The site on ribosomal protein L7Ae from Bacillales posed a problem of mixed chemistry. An antibody had to cover exposed hydrophobic side chains on helices and neighbouring strands while accommodating the acidic groups, hydroxyls and backbone atoms among them. All structures and binding effects described here were predicted by computation, and none was measured.

The target sequence was: MSNEKARSLNQDSYVIGLKQTTKALMKHNVQMVIIAQDVNIHILSKVLSLAFETGVPIDFRPTRQELGSHYGIEVNATVVALLK

The starting antibody Fv was: VH: QVQLVESGGGLVKPGGSLRLSCAASGFTFSKSLMNWVRQAPGKGLEWVGRIRSKRFSYTTDHAAPVKGRFAISRDDSENTLYLQMNSLKTEDTAVYYCTTPLVSDSSTKLEIEAVWGQGTMVTVSS VL: DIQMTQSPSSLSASVGDRVTITCRAGQSIGKSLNWYQQKPGKAPKLLIYAAPPLLSGVPSRFSGSGSGTDFTLTISSLQREDFATYYCQQWYSLLSFGGGTKVEIK

Co-folded model of the target and the binder:
């Protein structure tokens, strides 16, 4: 069961994290994937591979802190999937 | 060694059909998003369509000029991508490439590349 | 399809010149834009993946910038091997390429 209901602080629906992003991608429910560039290289590679495999657009933020702040997330975020 | 090899191009009359193949090696084809891109002689690049992997349900997308006339399929057991072209027009004349983006990592580096085949020429002429 | 307007269509330059190529998307595409280099008779080569670039193995004289609708490829000091045609390509919604910019020897 995917968690497709998002926090509404910035009025977008989204999910957080690699697992939830993957589930949303498999349901064809992702508008864009956003990743922090300061995550370890293996995590970045996994996220890029998913984006490549689906053709879903990807965007970047310089740090996990900036990505978390941009979406009103209290903790650092590694990856966010914006839902359709 | 990562490689894509297109085949099946040739001369065909308008209204005819042709099936292109793209043989893949050196990477995990079954997990790849595969694209077809064409280039008319002396012209720019034009995206034709794509097909997703099995875990994303083999869904496809096509560019508007070929929708309904071209079909993309794949055989993961043979590491082969296909383009079925029907109702061919003279404006379909082009070199056809298959291509896929790949990412790889080491302990210190992330590498992104686009793998392209050499292309196969399709000529649609009376 | 998202229209990609690339300019100029061609330019002439000398070794050592700074070269700037622009690409404009018909709608906002975030940073979902790639740059390709193609030499005659060869398949295209991915030069820049998304801005900022994440590629290794690409000479440092190549840089990409932009977000939204306006994007720029810059070659800070043109080399002999850089004479080629350059294409932008969006992947925000489906895929489409710009018309190309042919960079020629002056």
């Amino acid at each position: 069961m995917s968690n497709e209901k998002a926090r509404s602080l910035n009025q977008d629906s989204y999910v957080i994290g690699l697992k939830q992003t993957t589930k949303a991608l498999m349901k064809h429910n992702v508008q864009m994937v956003i990743i922090a560039q300061d995550v370890n290289i293996h995590i970045l590679s996994k996220v890029l591979s998913l984006a490549f495999e689906t053709g879903v657009p990807i965007d970047f933020r310089p740090t996990r802190q900036e990505l978390g702040s941009h979406y009103g997330i209290e903790v650092n975020a590694t990856v966010v999937a914006l839902l359709k | 060694q990562v490689q894509l090899v297109e085949s099946g191009g040739g001369l065909v009359k308008p209204g005819g059909s042709l099936r292109l193949s793209c043989a893949a090696s050196g990477f995990t084809f079954s997990k790849s998003l595969m694209n077809w891109v064409r280039q008319a002689p002396g012209k720019g690049l034009e995206w034709v369509g794509r097909i997703r992997s099995k875990r994303f349900s083999y869904t496809t997308d096509h560019a508007a000029p070929v929708k309904g006339r071209f079909a993309i399929s794949r055989d993961d057991s043979e590491n082969t991508l296909y383009l079925q072209m029907n109702s061919l027009k003279t404006e379909d004349t082009a070199v056809y490439y298959c291509t896929t983006p790949l990412v790889s990592d080491s302990s210190t580096k992330l590498e992104i590349e686009a793998v392209w085949g050499q292309g196969t020429m399709v000529t649609v002429s009376s | 399809d998202i229209q990609m307007t690339q300019s100029p269509s061609s330019l002439s330059a000398s070794v050592g010149d700074r070269v700037t190529i622009t690409c404009r998307a018909g709608q906002s595409i975030g940073k979902s834009l790639n740059w390709y280099q193609q030499k005659p008779g060869k398949a295209p080569k991915l030069l820049i993946y998304a801005a900022p670039p994440l590629l290794s193995g690409v000479p440092s004289r190549f840089s990409g910038s932009g977000s939204g609708t306006d994007f720029t490829l810059t070659i800070s000091s043109l080399q002999r091997e850089d004479f080629a045609t350059y294409y932008c390509q969006q992947w925000y919604s489906l895929l489409s390429f710009g018309g190309g910019t042919k960079v020629e020897i002056k």

Numbering is sequential along each chain, with no antibody scheme applied. Binder residues are marked heavy or light, and all others belong to the target. Initially, heavy CDR3 lay along the helix bearing Ser45, Leu48 and Phe52, heavy CDR2 gathered around Glu53 and Thr54 at its end, and the light chain covered Pro57, Ile58 and Phe60.

The first design carried heavy Phe56→Tyr, at a CDR2 ring that rested against Leu25, Met26, Glu53 and Thr54. The variant's predicted affinity sank far below that of the start, which remained the working design. No reliable bound structure emerged, so contacts could not explain why one added hydroxyl cost so much here.

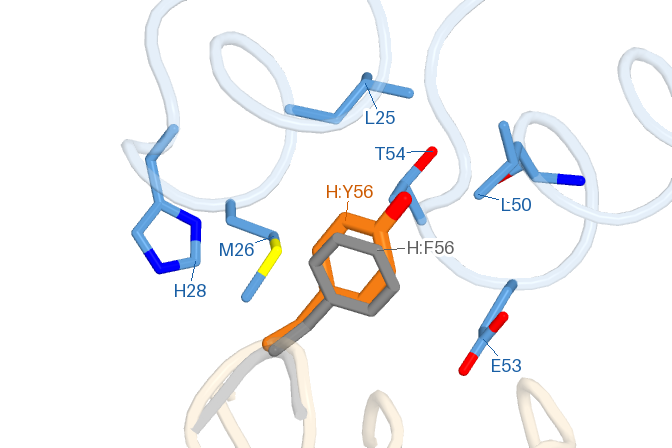
Heavy Phe56→Tyr overlaid on the earlier pose near Leu25, Met26 and Thr54, with the old side chain gray, the new one orange and target residues blue. Only one of the repeated predictions is pictured each time, with dashes for its possible hydrogen bonds; the text follows the consensus of the predictions, so the two can differ.

Light Ser32→His enlarged a CDR1 residue that only grazed Pro57 and Ile58. The mutation left the modelled stability of the complex about unchanged and was not kept. Histidine packed against both residues and hydrogen-bonded to the Ile58 backbone, but contacts elsewhere with Met32, Leu48 and Ser49 lapsed, perhaps cancelling the gain.

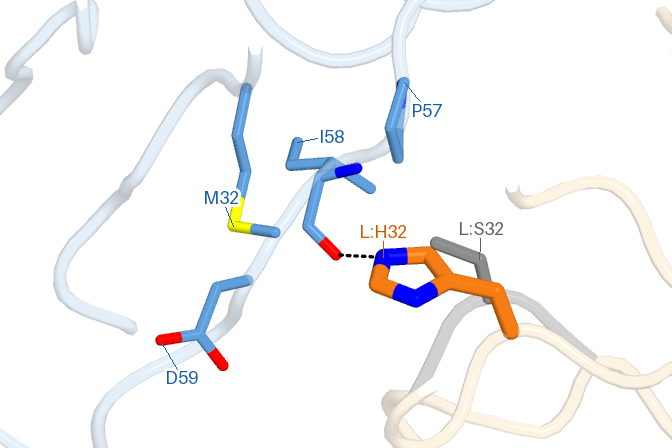
Light Ser32→His beside Pro57, Ile58 and Asp59.

Heavy Arg52→Leu replaced a CDR2 arginine that lay against Thr54 and hydrogen-bonded to its backbone. Computed affinity, with the working design as reference, decreased. Leucine settled against Glu53 instead, and heavy Phe56 lost touch with Leu25. A hydrocarbon side chain cannot donate a hydrogen bond, which probably loosened the hold on the end of the helix.

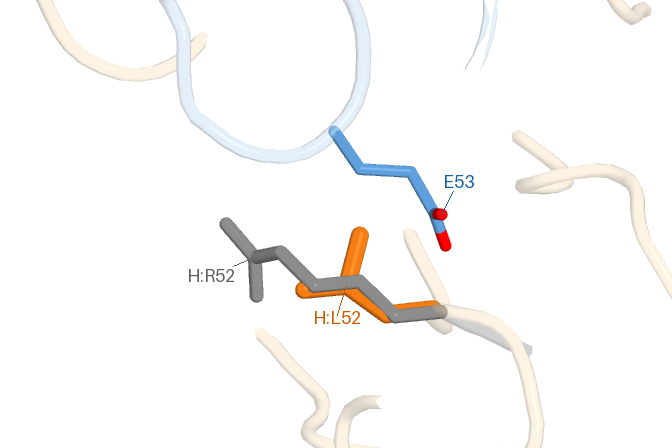
Heavy Arg52→Leu near Glu53, with the old binder overlaid on the new pose.

Heavy Phe56→Arg put a flexible cation in place of the ring touching Leu25, Met26, Glu53 and Thr54. The variant's affinity was estimated to be far lower than that of the working design. It could not be placed on the target with confidence, but a charged group plausibly suited the nonpolar Leu25 and Met26 poorly.

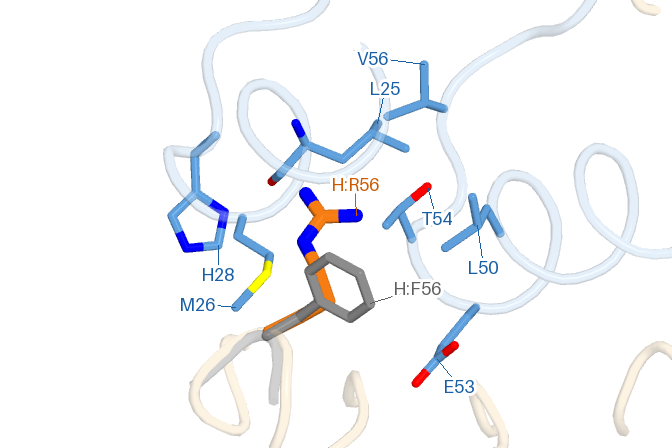
Heavy Phe56→Arg overlaid on the earlier pose near Leu25, Met26 and Glu53.

Light Tyr92→Asp exchanged a CDR3 ring that covered Met32 and Pro57 for a short acid. The mutation was predicted to destabilize the complex. Aspartate scarcely reached Pro57, and across the interface heavy Asp105 lost its hydrogen bond to Ser45. The likely cost was the loss of nonpolar packing that a small, strongly hydrated carboxylate could not replace.

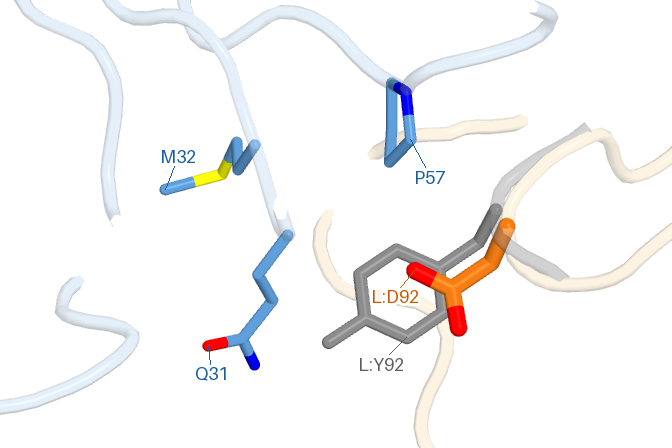
Light Tyr92→Asp beside Gln31, Met32 and Pro57.

Heavy Pro101→Ala altered a CDR3 residue in contact with Phe52. Relative to the working design, predicted affinity increased, and the mutation was carried forward. Alanine still touched Phe52, and light Leu54 gained contact with Leu48. Proline restricts the backbone, so its removal may have let the loop settle more comfortably, although the contacts changed too little to establish this.

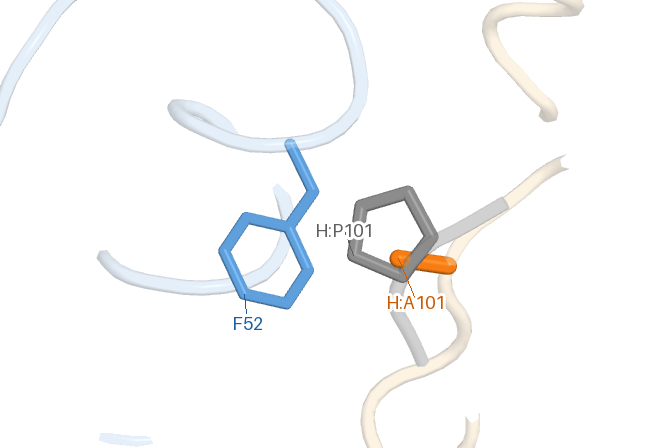
Heavy Pro101→Ala beside Phe52.

Heavy Val103→Thr was paired with light Tyr49→Asn. The CDR3 valine had lain against Ser45, Leu48 and Phe52, and the framework tyrosine against Phe52. The variant's expected affinity fell far below that of the working design, and no dependable pose was found. Both mutations brought small polar groups to a hydrophobic helix face, a plausible penalty that could not be assigned to either alone.

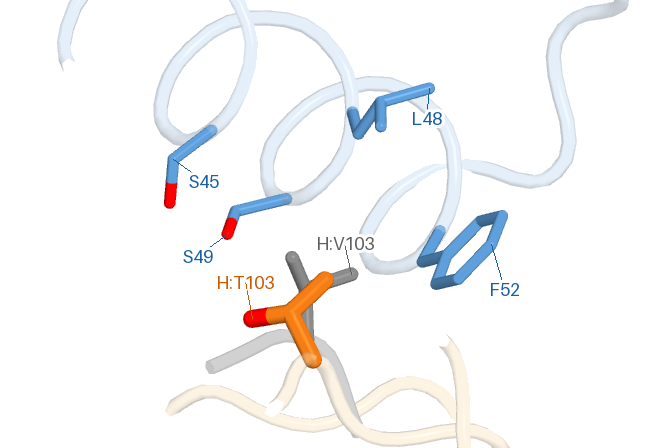
Heavy Val103→Thr overlaid on the earlier pose near Ser45, Leu48 and Phe52.

Heavy Arg50→Tyr and heavy Thr59→Val changed CDR2 residues that brushed Gly55 and His28, respectively. Together they were computed to destabilize the complex severely, leaving its geometry uncertain. Such faint original contacts did not explain the loss; one or both residues may have helped to shape the loop.

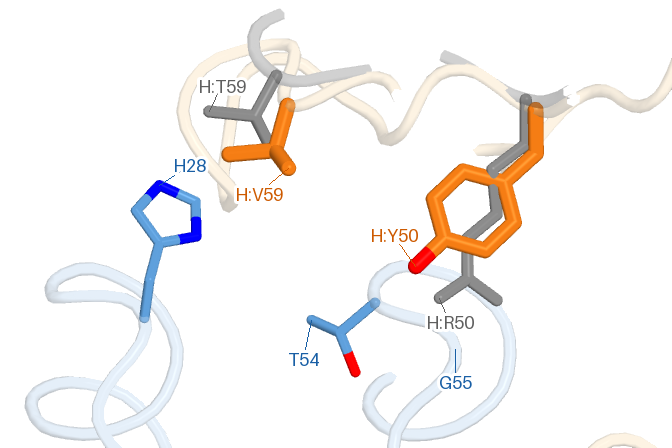
Heavy Arg50→Tyr and Thr59→Val overlaid on the earlier pose near His28, Thr54 and Gly55.

Heavy Asp105→Gly removed a CDR3 side chain that touched Ser45 and hydrogen-bonded to it. Modelled affinity decreased against the working design. Glycine made no lasting contact with the target, so the missing hydrogen bond was a likely cause, possibly compounded by a more flexible loop.

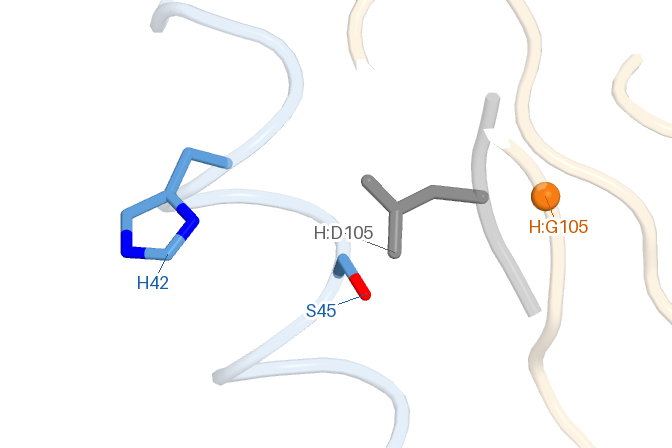
Heavy Asp105→Gly near His42 and Ser45.

Light Gly30→Tyr and light Ser32→Asn came together in CDR1, where the glycine had no persistent contact and the serine skimmed Pro57 and Ile58. The variant's affinity was estimated to be higher than that of the working design, and both mutations were kept. Tyrosine reached Glu4, Met32 and Asp59, while asparagine met Pro57 and hydrogen-bonded to the Ile58 backbone. A broad ring and an amide suited to a strand's backbone probably extended the interface usefully. Neither was tested alone, and histidine had earlier bonded to the same backbone without net benefit.

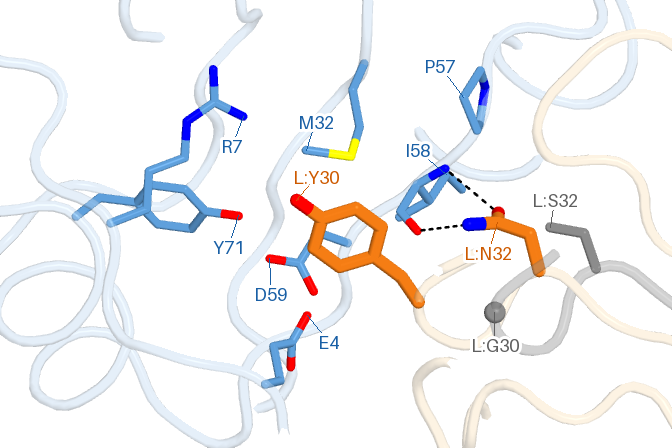
Light Gly30→Tyr and Ser32→Asn with Glu4, Met32, Pro57, Ile58 and Asp59.

Heavy Phe56→Tyr was tried on this new background, where phenylalanine touched Leu25, Met26, Glu53 and Thr54 and its backbone hydrogen-bonded to His28. Predicted affinity stayed roughly level with that of the working design, which was retained. Tyrosine held Leu25, Met26 and Thr54 but lost the Glu53 and His28 contacts, while heavy Asp105 gained a hydrogen bond to His42. The earlier penalty therefore seemed to depend on the surrounding sequence.

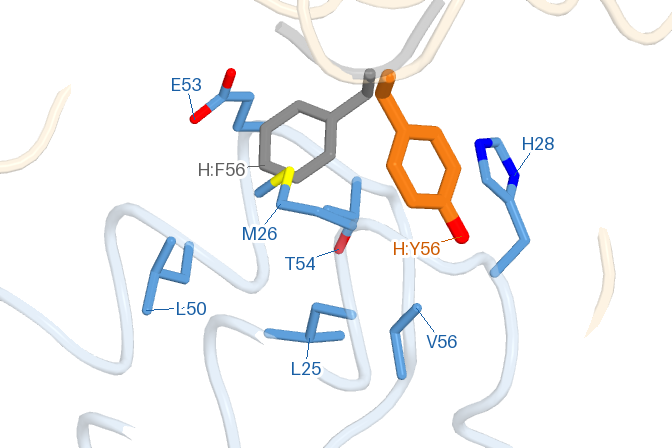
Heavy Phe56→Tyr among Leu25, Met26, His28 and Thr54.

Heavy Ser57→Ala accompanied light Tyr49→Gly. The serine had been at the fringe of His28, whereas the tyrosine leaned on Leu48 and Phe52. The pair left the computed stability of the complex essentially unchanged and was not adopted. Alanine remained marginal, and glycine had no stable contact. The tyrosine ring thus appeared dispensable here, perhaps because heavy CDR3 still covered the same residues.

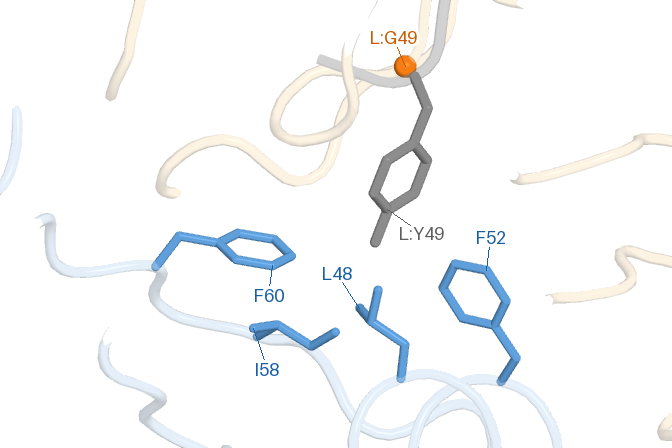
Light Tyr49→Gly near Leu48, Phe52 and Phe60.

Light Trp91→Phe shrank a CDR3 aromatic that contacted Phe52, Pro57 and Ile58. Predicted affinity was about maintained, and the working design stood. Phenylalanine only grazed Gly55 and Pro57, and light CDR2 lost packing against Phe60, while light Ser67 gained a hydrogen bond to Glu4. These contacts did not clearly explain why the reduced packing cost so little.

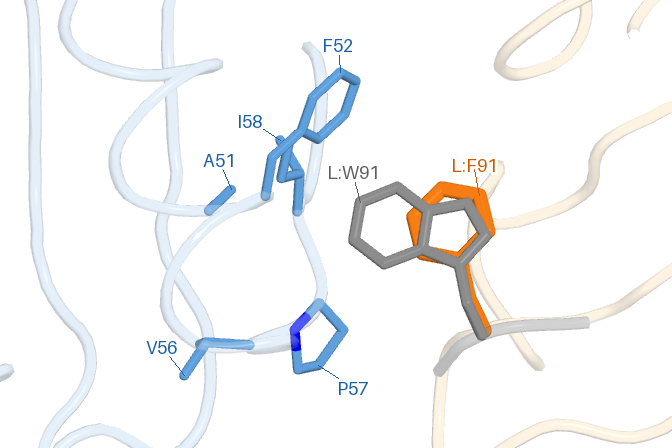
Light Trp91→Phe near Phe52, Pro57 and Ile58.

Heavy Thr108→Asn changed a CDR3 residue that hardly reached Ile41. The variant's affinity was estimated to be close to that of the working design, and it was set aside. Asparagine was equally peripheral, suggesting that either small polar side chain could serve at this rim.

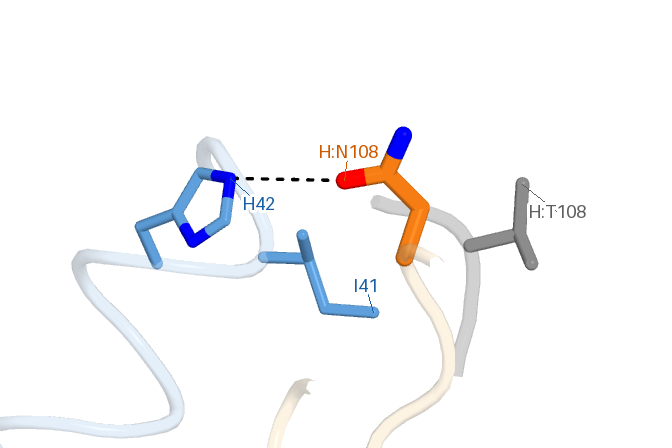
Heavy Thr108→Asn near Ile41 and His42.

Light Pro52→Ser replaced a CDR2 proline that sat against Phe60. The variant's predicted affinity rose above that of the working design, and it took over that role. Serine itself made no steady contact. Light Ala50 replaced light Ala51 against Phe60, heavy Asp105 gained a hydrogen bond to His42, and light Trp91 released Phe52. The benefit was presumably indirect, perhaps through a loop freed to adjust.

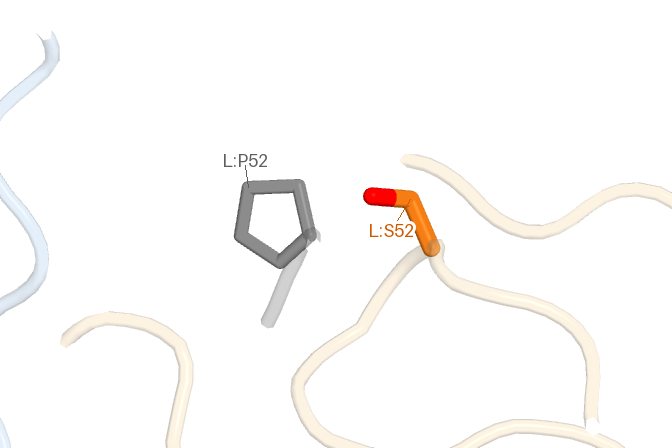
Light Pro52→Ser, with the old binder overlaid on the new pose and no target residue close enough to draw.

Heavy Val103→Ile was combined with light Lys31→Glu. The valine had contacted Ser45, Leu48, Ser49 and Phe52, and the lysine had just reached Phe60. The mutations left the modelled complex about as stable as before and were not kept. Isoleucine retained all but Ser45, and glutamate hydrogen-bonded to the backbone of Met1 and Ser2, while heavy Leu110 lost Leu48. Gains at the target's amino terminus may have balanced poorer packing on the helix.

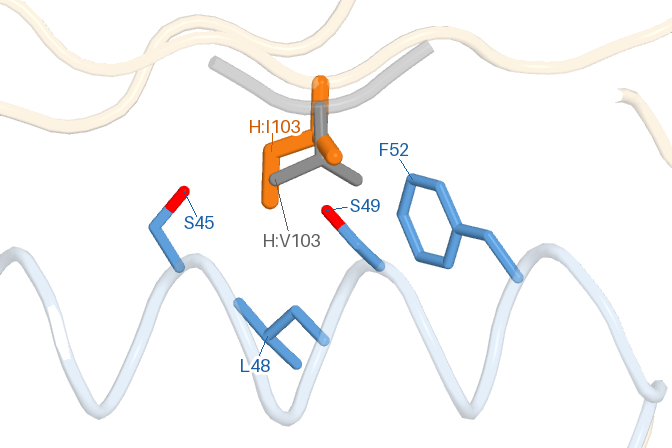
Heavy Val103→Ile beside Ser45, Leu48, Ser49 and Phe52.

Heavy Phe56→Tyr then recurred, with the original ring still against Leu25, Met26, Glu53 and Thr54 and its backbone bonded to His28. With the working design as reference, computed affinity was approximately maintained, and phenylalanine stayed. Tyrosine preserved the packing, although His28 lost its bond, as did His42 with heavy Asp105. Either ring apparently sufficed in this background.

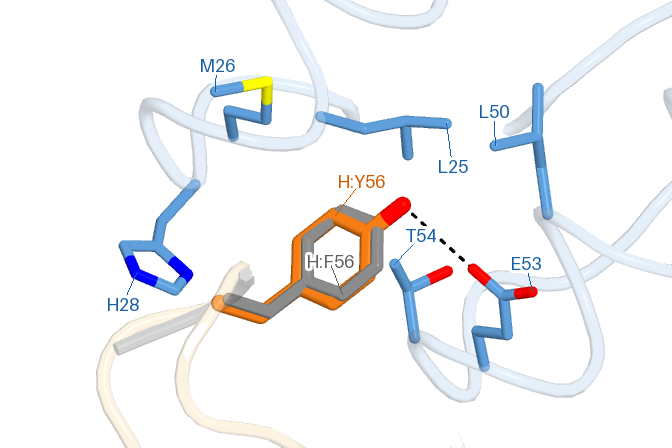
Heavy Phe56→Tyr among Leu25, Met26, Glu53 and Thr54.

Heavy Ser104→Phe came with light Tyr92→Leu, at positions that had glanced off Ser45 and rested on Pro57, respectively. The variant's affinity was estimated to be far lower than that of the working design. Leucine kept Pro57, but phenylalanine found no consistent partner and the binder shifted on the target. Heavy Leu33 and heavy Arg52 lost Thr54, the arginine moving its hydrogen bond to the Glu53 backbone. That displacement may have caused the loss, but neither mutation could be singled out.

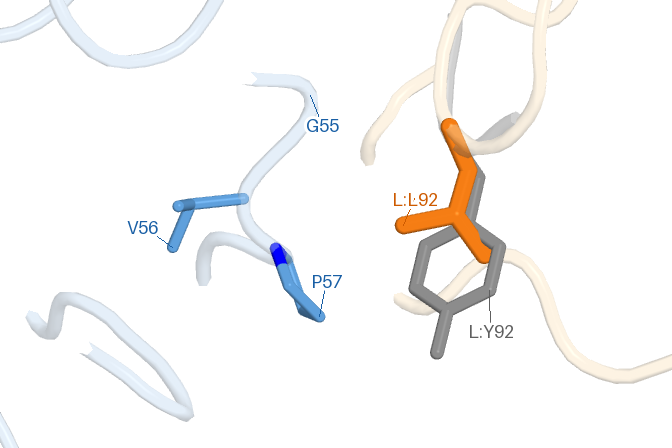
Light Tyr92→Leu near Gly55, Val56 and Pro57, with the old binder overlaid on the new pose.

The best design overall combined heavy Pro101→Ala with light Gly30→Tyr, light Ser32→Asn and light Pro52→Ser. Its predicted binding was far better than that of the start, and its interface was modelled with confidence.

Its sequence was: VH: QVQLVESGGGLVKPGGSLRLSCAASGFTFSKSLMNWVRQAPGKGLEWVGRIRSKRFSYTTDHAAPVKGRFAISRDDSENTLYLQMNSLKTEDTAVYYCTTALVSDSSTKLEIEAVWGQGTMVTVSS VL: DIQMTQSPSSLSASVGDRVTITCRAGQSIYKNLNWYQQKPGKAPKLLIYAASPLLSGVPSRFSGSGSGTDFTLTISSLQREDFATYYCQQWYSLLSFGGGTKVEIK

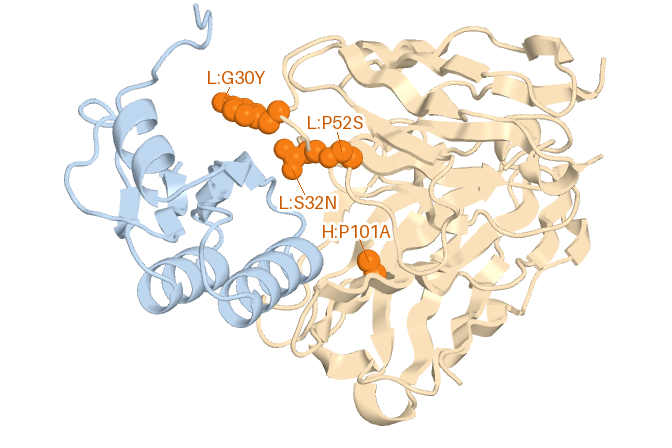
The final complex, with the target pale blue, the binder pale orange and the side chains that differ from the start as orange spheres.

The predictions favored a nonpolar cover for the helix from Ile41 to Phe52, supplied by heavy Ala101, heavy Val103, heavy Leu110 and heavy Ile112, with heavy Asp105 hydrogen-bonding to His42 and Ser45. At the end of that helix, they favored a donor at heavy Arg52 for the Thr54 backbone, alongside an untested salt bridge from heavy Arg55 to Glu53. Leu25 and Met26 were best met by an aromatic ring at heavy position 56, most dependably phenylalanine.

In the light chain, the favored arrangement placed tyrosine at position 30 over Met32 and Asp59, asparagine at 32 against the Ile58 backbone, and tyrosine at 92 on Pro57. Small residues were preferred to proline at heavy 101 and light 52. The predictions argued against charges in place of heavy Phe56 or light Tyr92, and against stripping the hydrogen-bonding groups from heavy Arg52 or heavy Asp105. As pairs, they also disfavored polar replacements at heavy 103 and light 49, tyrosine and valine at heavy 50 and 59, and phenylalanine at heavy 104 with leucine at light 92.